# Fitting a minibinder to a protein adenylyltransferase

A tyrosine sits on a loop of our target, a protein adenylyltransferase from Pseudomonadota, offering a broad aromatic ring. Nearby lie acidic side chains and a partly hydrophobic helix. What should a 74-residue minibinder set against them? Nothing here is measured: every structure and outcome is a computed prediction.

Target sequence: MFDPFKDFDERGYLRNLYAEKDPQIVQELEHQLFRAGLDEALVFLATRRTVAYAEFLEVHRILFSAFYPWAGQDRATTAPDSAVSKAGTWFSHPRDARRAVEAGLRMAADPRQFRQRPGEVMGLFAYGHPFLDGNGRTMLVIHSELCHRAGFCIEWHRTRKADYLAALSAEIASPGKGILDAYLLAFVGAPQERHLWGGAIGGLPGLSGRGIEDTVEGEYADEQVSQKYREFEQQRDYRIDPDV

Starting binder: MKDDRQIQAIIELAELKAKKLSEDGEVPLDLDKIDSKKVYRKMLEIIRKNDGKDPQEILEELVDFLKKELPIPR

The two are predicted to dock like this:
Amino acid sequence: MFDPFKDFDERGYLRNLYAEKDPQIVQELEHQLFRAGLDEALVFLATRRTVAYAEFLEVHRILFSAFYPWAGQDRATTAPDSAVSKAGTWFSHPRDARRAVEAGLRMAADPRQFRQRPGEVMGLFAYGHPFLDGNGRTMLVIHSELCHRAGFCIEWHRTRKADYLAALSAEIASPGKGILDAYLLAFVGAPQERHLWGGAIGGLPGLSGRGIEDTVEGEYADEQVSQKYREFEQQRDYRIDPDV
Amino acid sequence: MKDDRQIQAIIELAELKAKKLSEDGEVPLDLDKIDSKKVYRKMLEIIRKNDGKDPQEILEELVDFLKKELPIPR
Repeated sequence: MFDPFKDFDERGYLRNLYAEKDPQIVQELEHQLFRAGLDEALVFLATRRTVAYAEFLEVHRILFSAFYPWAGQDRATTAPDSAVSKAGTWFSHPRDARRAVEAGLRMAADPRQFRQRPGEVMGLFAYGHPFLDGNGRTMLVIHSELCHRAGFCIEWHRTRKADYLAALSAEIASPGKGILDAYLLAFVGAPQERHLWGGAIGGLPGLSGRGIEDTVEGEYADEQVSQKYREFEQQRDYRIDPDV
Repeated sequence: MKDDRQIQAIIELAELKAKKLSEDGEVPLDLDKIDSKKVYRKMLEIIRKNDGKDPQEILEELVDFLKKELPIPR
């Protein structure tokens, strides 16, 4: 039986293969496993004709399956009734996570559009927030492959984590208005050779897991939770066309 | 537990837990020896002998091994 939140006394503890609850140990091990699995995830993506939602899920499985039994499974499977947030930013309902990510993937498949709006694509992935944890690292790996296919890169080593996360939160709150694009476009560069990516991505200091953990806001069956989510959705007005 | 990534994970986890116990002052361990080839080979042997057990049980045996193998001399 999978129960991602009830086995833990504190936020930041997700069910893992070893029942480890010390947040410093979990954080350090997650980062070590991310670095160890990164080359495999990058090779996997390079072999794929297209990058679809299944590839997004498989990257997460490759990166995290040595520690998390739920690796590669989205919130529609792992926590279908839970509302989750980070630092006050509420993410998509689990039933909508796939559609949000797919909208970003469709935008990235058009190189001209993607080069103009790399931040909107990342914002759609982040709003989707498909996993209980590891979203940022998975999004970065996926987004990097997509950028390369479109003929550019983001020079992440020049970004600042606090500035990026502030812009990302603002993008989620007011989507499609260029907020994250305005930040990221300053860091667009020529594509890098694939063999350099493992070192470059694995060496980014902001990926060490020192960030804010997700908060469970409650269940959507609670009317207060549902009403608050509807208010966020009305304000954000994510219009993801189901016919596309 | 045959996947090299899973073997790496449980060994690193056992070492992190042992380091934490020593740093908290609960079990004084000679952490200079934690990365030795002898210690590593013994941990692989423990993992192999306990193939099929719950990963948490294997982890406990690895941590117990480190607590017995690495004590600081009196």

That tyrosine is target Y18, and binder helices 1 and 3 both lean on it. Helix 1 also runs along the target helix, past its I25, L29 and L33. Each round mutates the incumbent, the best binder so far.

## Round 1: K17N and P55L

Can you tell me whether K17N with P55L binds more tightly or more loosely than the start?

Result: Far more loosely, by prediction.

In the incumbent, K17 on helix 1 forms a salt bridge with target E20, and P55 on helix 3 rests against target Y18. The variant has no reliable pose. Losing either lysine's charge or proline's compact ring could be responsible.

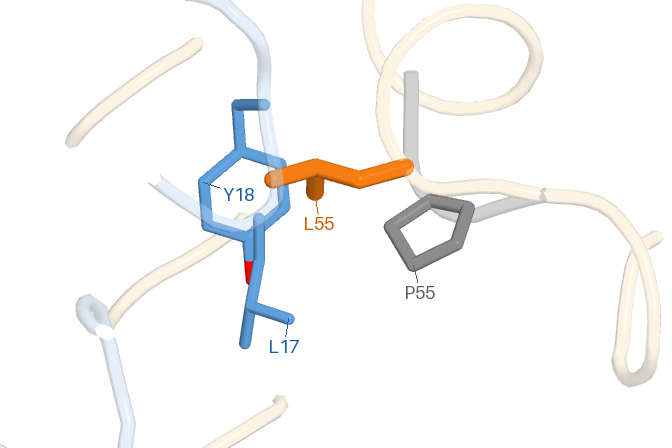
P55L, laid onto the earlier pose beside target L17 and Y18, with the old side chain gray, the new orange and target residues blue. In every panel, a dashed line is a polar contact in that particular model; the discussion ignores those that don't recur across predictions.

## Round 2: Q8V and L59R

Is the Q8V, L59R variant a tighter or a looser binder?

Result: Much looser, as modelled.

Q8 on helix 1 only grazes target A36, as L59 on helix 3 does target Y18, yet the variant cannot be placed with confidence. Such faint contacts leave the loss unexplained.

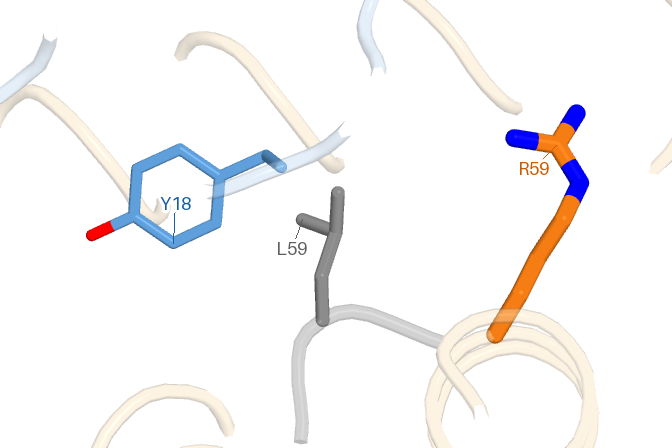
L59R, laid onto the earlier pose beside target Y18.

## Round 3: M1R and K17R

Should M1R and K17R go forward?

Result: No; they are predicted to undermine binding.

Binder M1, in a loop, brushes target Y18, while R1 finds no lasting partner. R17 keeps the bridge to target E20. Meanwhile, binder R5 trades its hydrogen bond to the backbone of target L33 for packing against target A36 and G37, which may contribute.

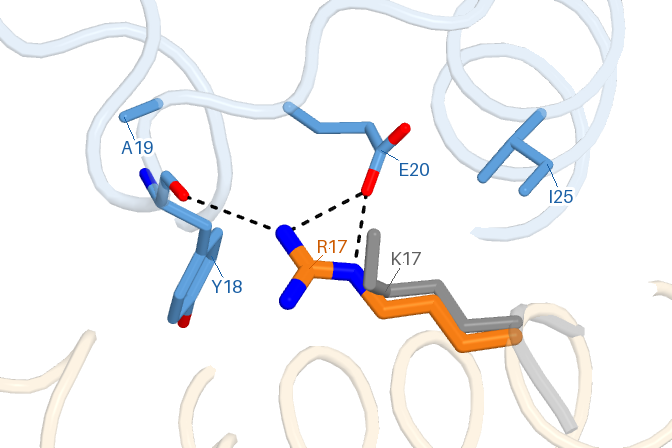
K17R with target Y18, A19, E20 and I25.

## Round 4: L16W and K20Y

Quickly, do L16W and K20Y improve binding?

Result: No, predicted binding is far worse.

On helix 1, L16 nestles among target I25, E28 and L29, while K20 lies against target I25 and pairs with target D22. No dependable pose emerges for the variant. The aromatic rings may be too bulky, and tyrosine cannot replace a salt bridge.

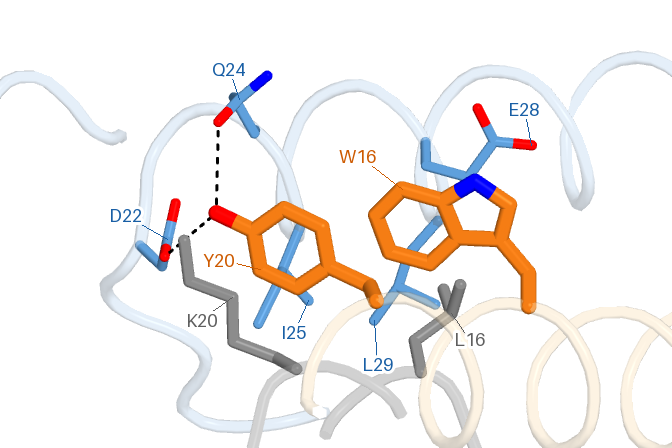
L16W and K20Y with target D22, Q24, I25, E28 and L29.

## Round 5: I10A and E12Q

Would you say I10A with E12Q binds more tightly or more loosely?

Result: More tightly, by prediction, and both mutations enter the incumbent.

Both sit on helix 1. A10 still packs against target Y18. E12 only skims target L29 and Q32, whereas Q12 settles against that glutamine, and binder P55 now reaches target L17. Perhaps alanine lets the loop approach, or losing a negative charge suits this acidic neighbourhood; we cannot separate the two.

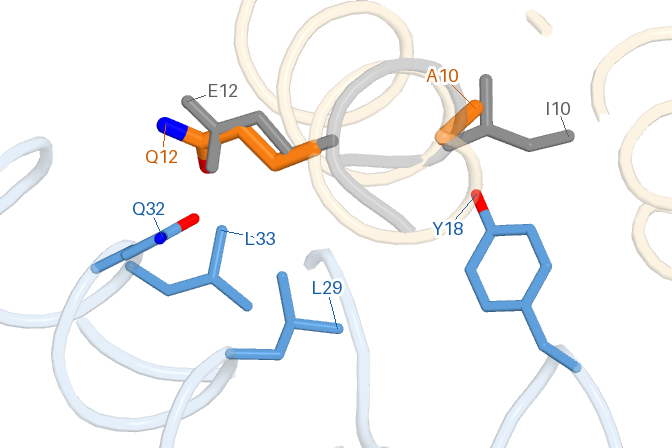
I10A and E12Q with target Y18, L29, Q32 and L33.

## Round 6: Q6R and K20H

Relative to the new incumbent, is the Q6R, K20H variant tighter or looser?

Result: Looser, as computed.

On helix 1, R6 keeps glutamine's contact with target A66, reaches target L17 and hydrogen-bonds to the backbone of target S65. H20 meets target Q24 and I25 and hydrogen-bonds to target E28, but the salt bridge to target D22 is gone. That charge pair may be worth more than the additions.

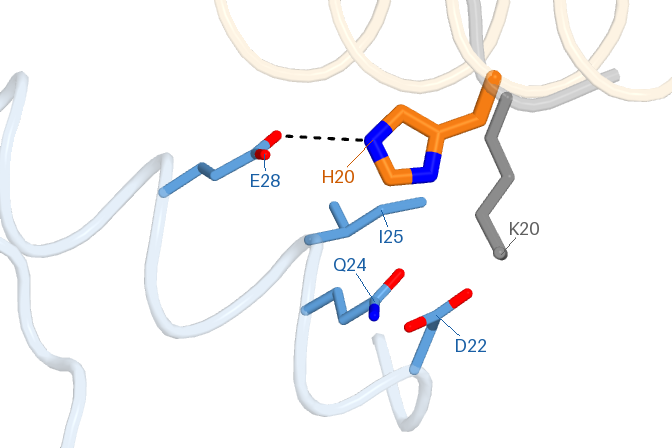
K20H with target D22, Q24, I25 and E28.

## Round 7: Q6R and L59Q

Should we adopt Q6R together with L59Q?

Result: No; they are expected to weaken binding severely.

In the incumbent, Q6 touches target A66, and L59 now packs against target Y18. This variant finds no convincing pose. Since R6 allows one in round 6, suspicion falls on putting polar glutamine beside the ring, though it is not tested alone.

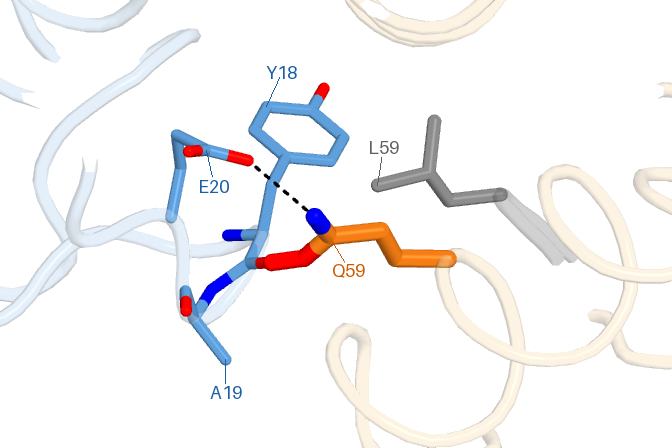
L59Q with target Y18, A19 and E20.

## Round 8: L13W and L59Y

Do L13W and L59Y make binding better?

Result: No, modelled binding drops sharply.

L13 on helix 1 lies between target Y18 and L29, and binder L59 meets the same tyrosine. With no trustworthy pose for the variant, we can only infer that larger rings crowd a space that leucines fit.

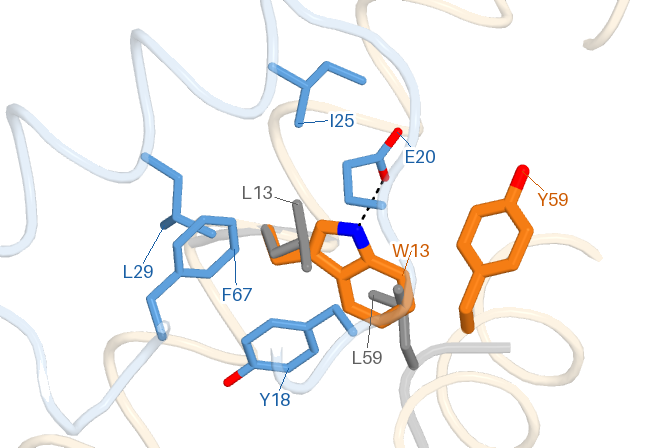
L13W and L59Y with target Y18, E20, I25, L29 and F67.

## Round 9: R5E and L16N

Tell me, does R5E with L16N bind more tightly or more loosely?

Result: Far more loosely, in the prediction.

R5 on helix 1 bridges to target E40 and hydrogen-bonds to the target backbone at L33, I62 and L63. Glutamate could repel that acid, while asparagine probably covers target I25 and L29 less well than L16 does. The variant's placement is uncertain.

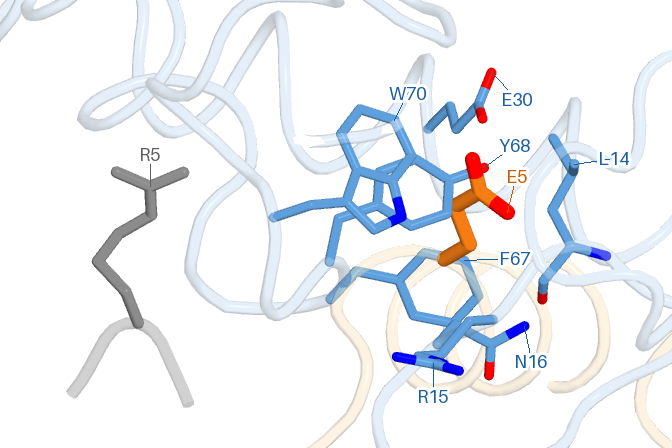
R5E, laid onto the earlier pose, with target residues including R15, E30, F67 and W70.

## Round 10: R5M and Q8F

Do R5M and Q8F give a tighter or a looser binder?

Result: Tighter, as modelled, and both are carried forward.

M5 gives up arginine's salt bridge and hydrogen bonds to lie across target L33, A36 and G37. Where Q8 hardly reaches target A36, F8 packs against target Q32 and A36. Alanine and glycine leave a shallow patch on a helix, and nonpolar cover plausibly suits it. The credit belongs to the pair.

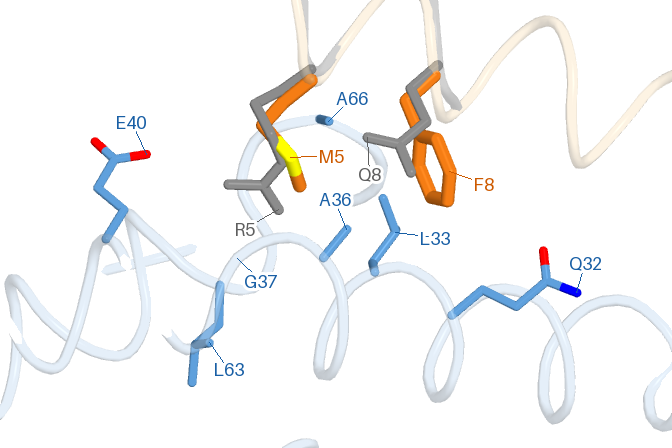
R5M and Q8F with target residues including Q32, L33, A36, G37 and E40.

## Round 11: Q6E and L13W

Should Q6E and L13W join the new incumbent?

Result: No; they greatly undermine predicted binding.

W13 retains leucine's contacts with target Y18 and L29 and hydrogen-bonds to target E20. However, E6 only grazes target A66, binder L59 leaves target Y18, and M5 shifts from target G37 toward target A66. Tryptophan may displace its neighbours, and the added negative charge may also cost something.

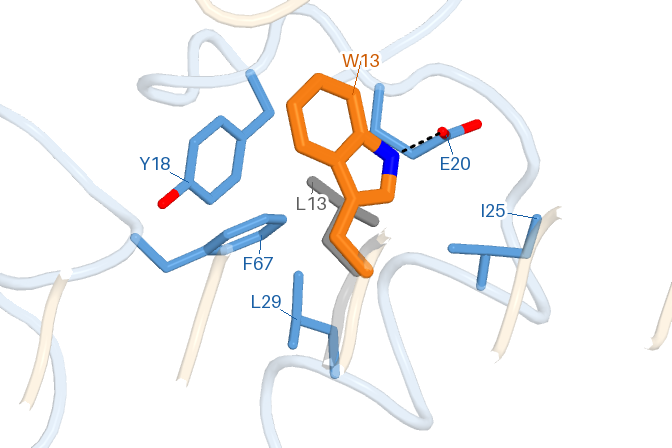
L13W with target Y18, E20, I25, L29 and F67.

## Round 12: L13W and K17R

Does L13W help when paired with K17R?

Result: No, computed binding is much worse.

W13 again hydrogen-bonds to target E20, and R17 preserves the salt bridge. But on helix 3, P55 loses target L17, and Q56 loses target Y18 and A19. As in round 11, bulk on helix 1 seems to pry helix 3 from the loop.

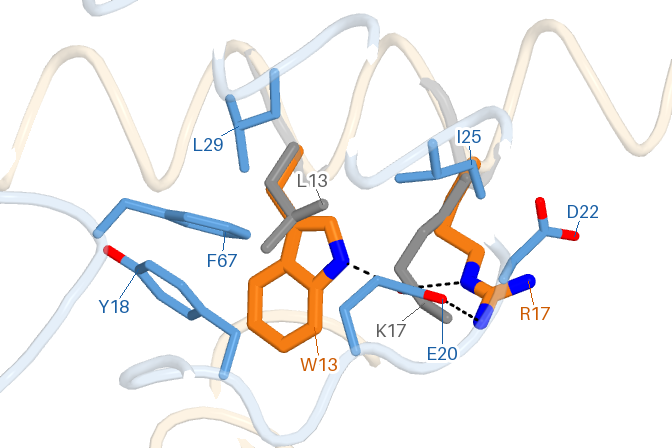
L13W and K17R with target Y18, E20, D22, I25, L29 and F67.

## Round 13: L16Q and P55G

Would you expect L16Q with P55G to bind more tightly or more loosely?

Result: More loosely, by prediction.

Q16 keeps target I25 and E28 but misses target L29. Glycine, lacking proline's ring, scarcely reaches target L17 and Y18. Binder M5, Q12 and Q56 also shed contacts, although K17 gains target I25. Thinner nonpolar packing is a likely explanation.

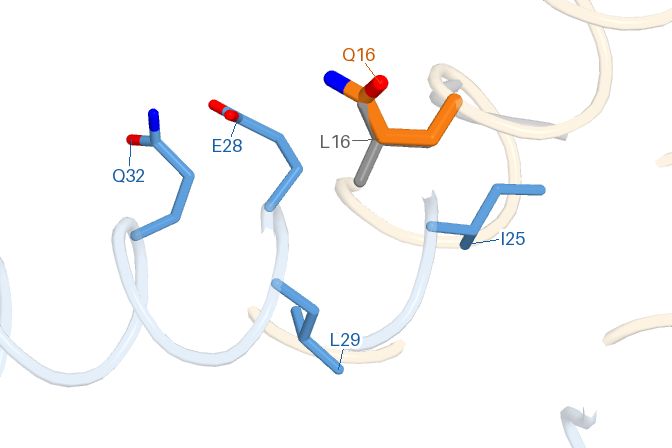
L16Q with target I25, E28, L29 and Q32.

## Round 14: K17R and L59F

Against the incumbent, is K17R with L59F tighter or looser?

Result: Far looser, as predicted.

K17's bridge to target E20 and L59's packing on target Y18 are at stake, and no credible pose results. Arginine can make that bridge, as rounds 3 and 12 show, so phenylalanine may fit poorly despite being hydrophobic.

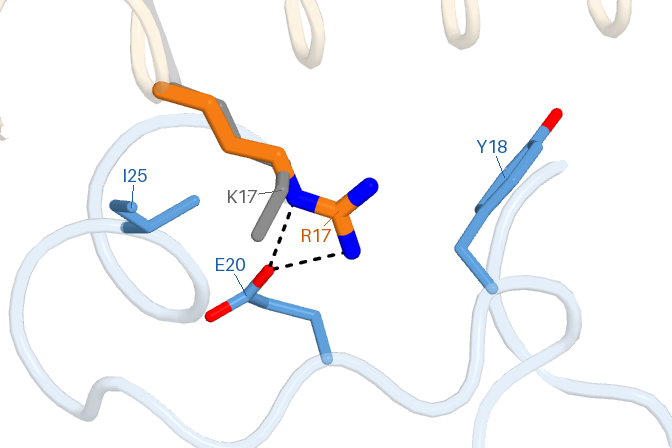
K17R with target Y18, E20 and I25.

## Round 15: M5Q and L59G

Should we keep M5Q and L59G?

Result: No; modelled binding suffers badly.

Glutamine brings a polar amide where M5 covers target L33, A36 and G37, and glycine removes the side chain with which L59 meets target Y18. Either could explain why the variant has no settled pose.

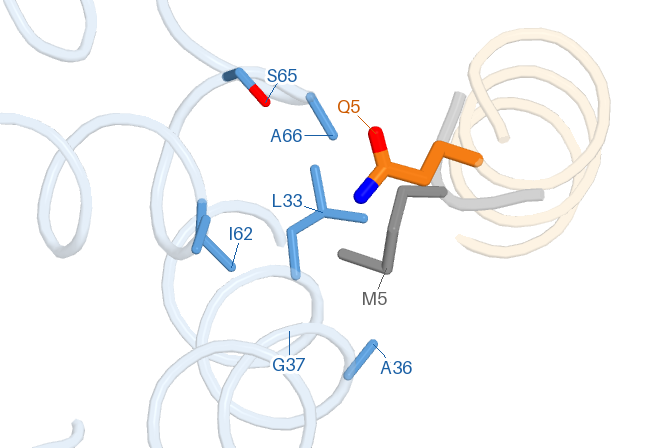
M5Q with target L33, A36, G37, I62, S65 and A66.

## Round 16: M5L and F8Q

A quick one: do M5L and F8Q strengthen binding?

Result: No, predicted binding goes down.

L5 holds target A36 and G37 but loses target L33, which binder A9 now touches. Q8 merely brushes target Q32 and A36, where the ring packed. Methionine's reach, phenylalanine's broad face or both appear to matter.

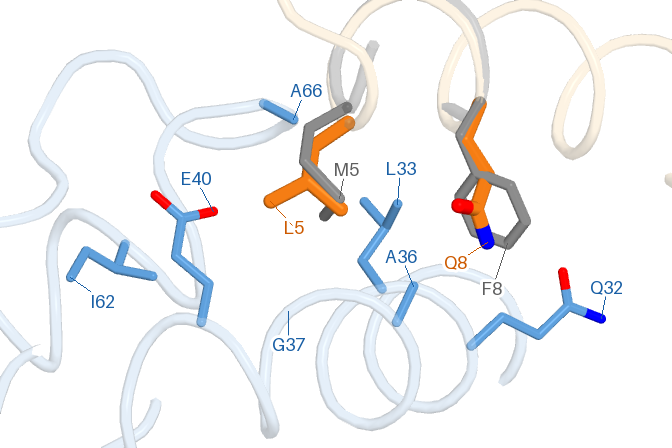
M5L and F8Q with target residues including Q32, L33, A36 and G37.

## Round 17: Q6V and F8D

Could you say whether Q6V with F8D binds more tightly or more loosely?

Result: Much more loosely, as computed.

Q6 lies against target A66, and F8 against target Q32 and A36; the variant cannot be reliably positioned. Aspartate swaps nonpolar cover for a charge, and both new residues are relatively poor helix formers, which could unsettle helix 1.

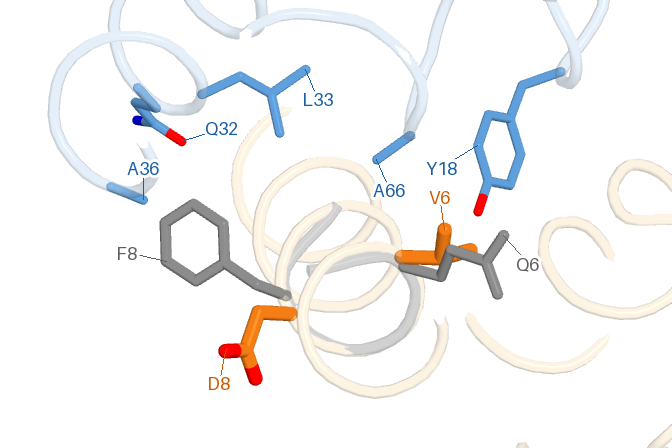
Q6V and F8D, laid onto the earlier pose, with target Y18, Q32, L33, A36 and A66.

## Round 18: F8H and Q56A

Is the F8H, Q56A variant tighter or looser than the incumbent?

Result: Looser, by prediction.

The smaller, more polar H8 only skims target Q32, L33 and A36. On helix 3, A56 keeps glutamine's contact with target Y18 but loses target A19. Both mutations reduce packing, so either may contribute.

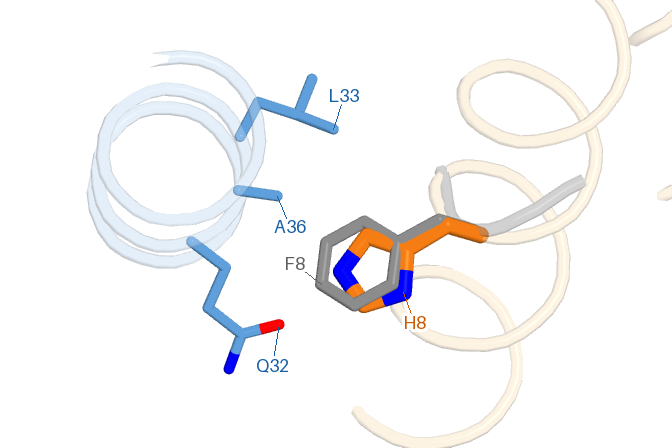
F8H with target Q32, L33 and A36.

## What does this target want?

The best design is the incumbent from round 10, carrying R5M, Q8F, I10A and E12Q. It is predicted to bind far better than the start, with a confidently modelled interface.

Final binder: MKDDMQIFAAIQLAELKAKKLSEDGEVPLDLDKIDSKKVYRKMLEIIRKNDGKDPQEILEELVDFLKKELPIPR

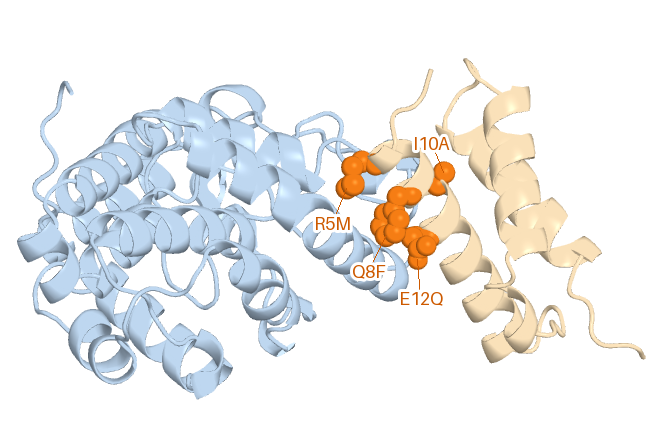
The final complex, with the target pale blue, the binder pale orange and side chains that differ from the start as orange spheres.

Because mutations come in pairs throughout, preferences at single positions remain inferences. Around target Y18, the predictions favor a close fit from binder A10, L13, P55, Q56 and L59. Leucine looks best suited to positions 13 and 59: every variant replacing either fares far worse.

Along the target helix, they favor nonpolar cover: flexible M5 over target L33, A36 and G37, aromatic F8 over target Q32 and A36, and L16 against target I25 and L29. Neutral glutamines at binder positions 6 and 12 meet target A66 and Q32. At the acidic loop, they favor lysines at binder positions 17 and 20, paired with target E20 and D22.

The predictions argue against aromatic bulk at binder positions 13, 16 and 59, polar replacements for M5, F8, L16 or L59, glycine in helix 3, and giving up the lysine salt bridges. Judge any new hydrogen bond by the packing or charge pairing that disappears when it forms.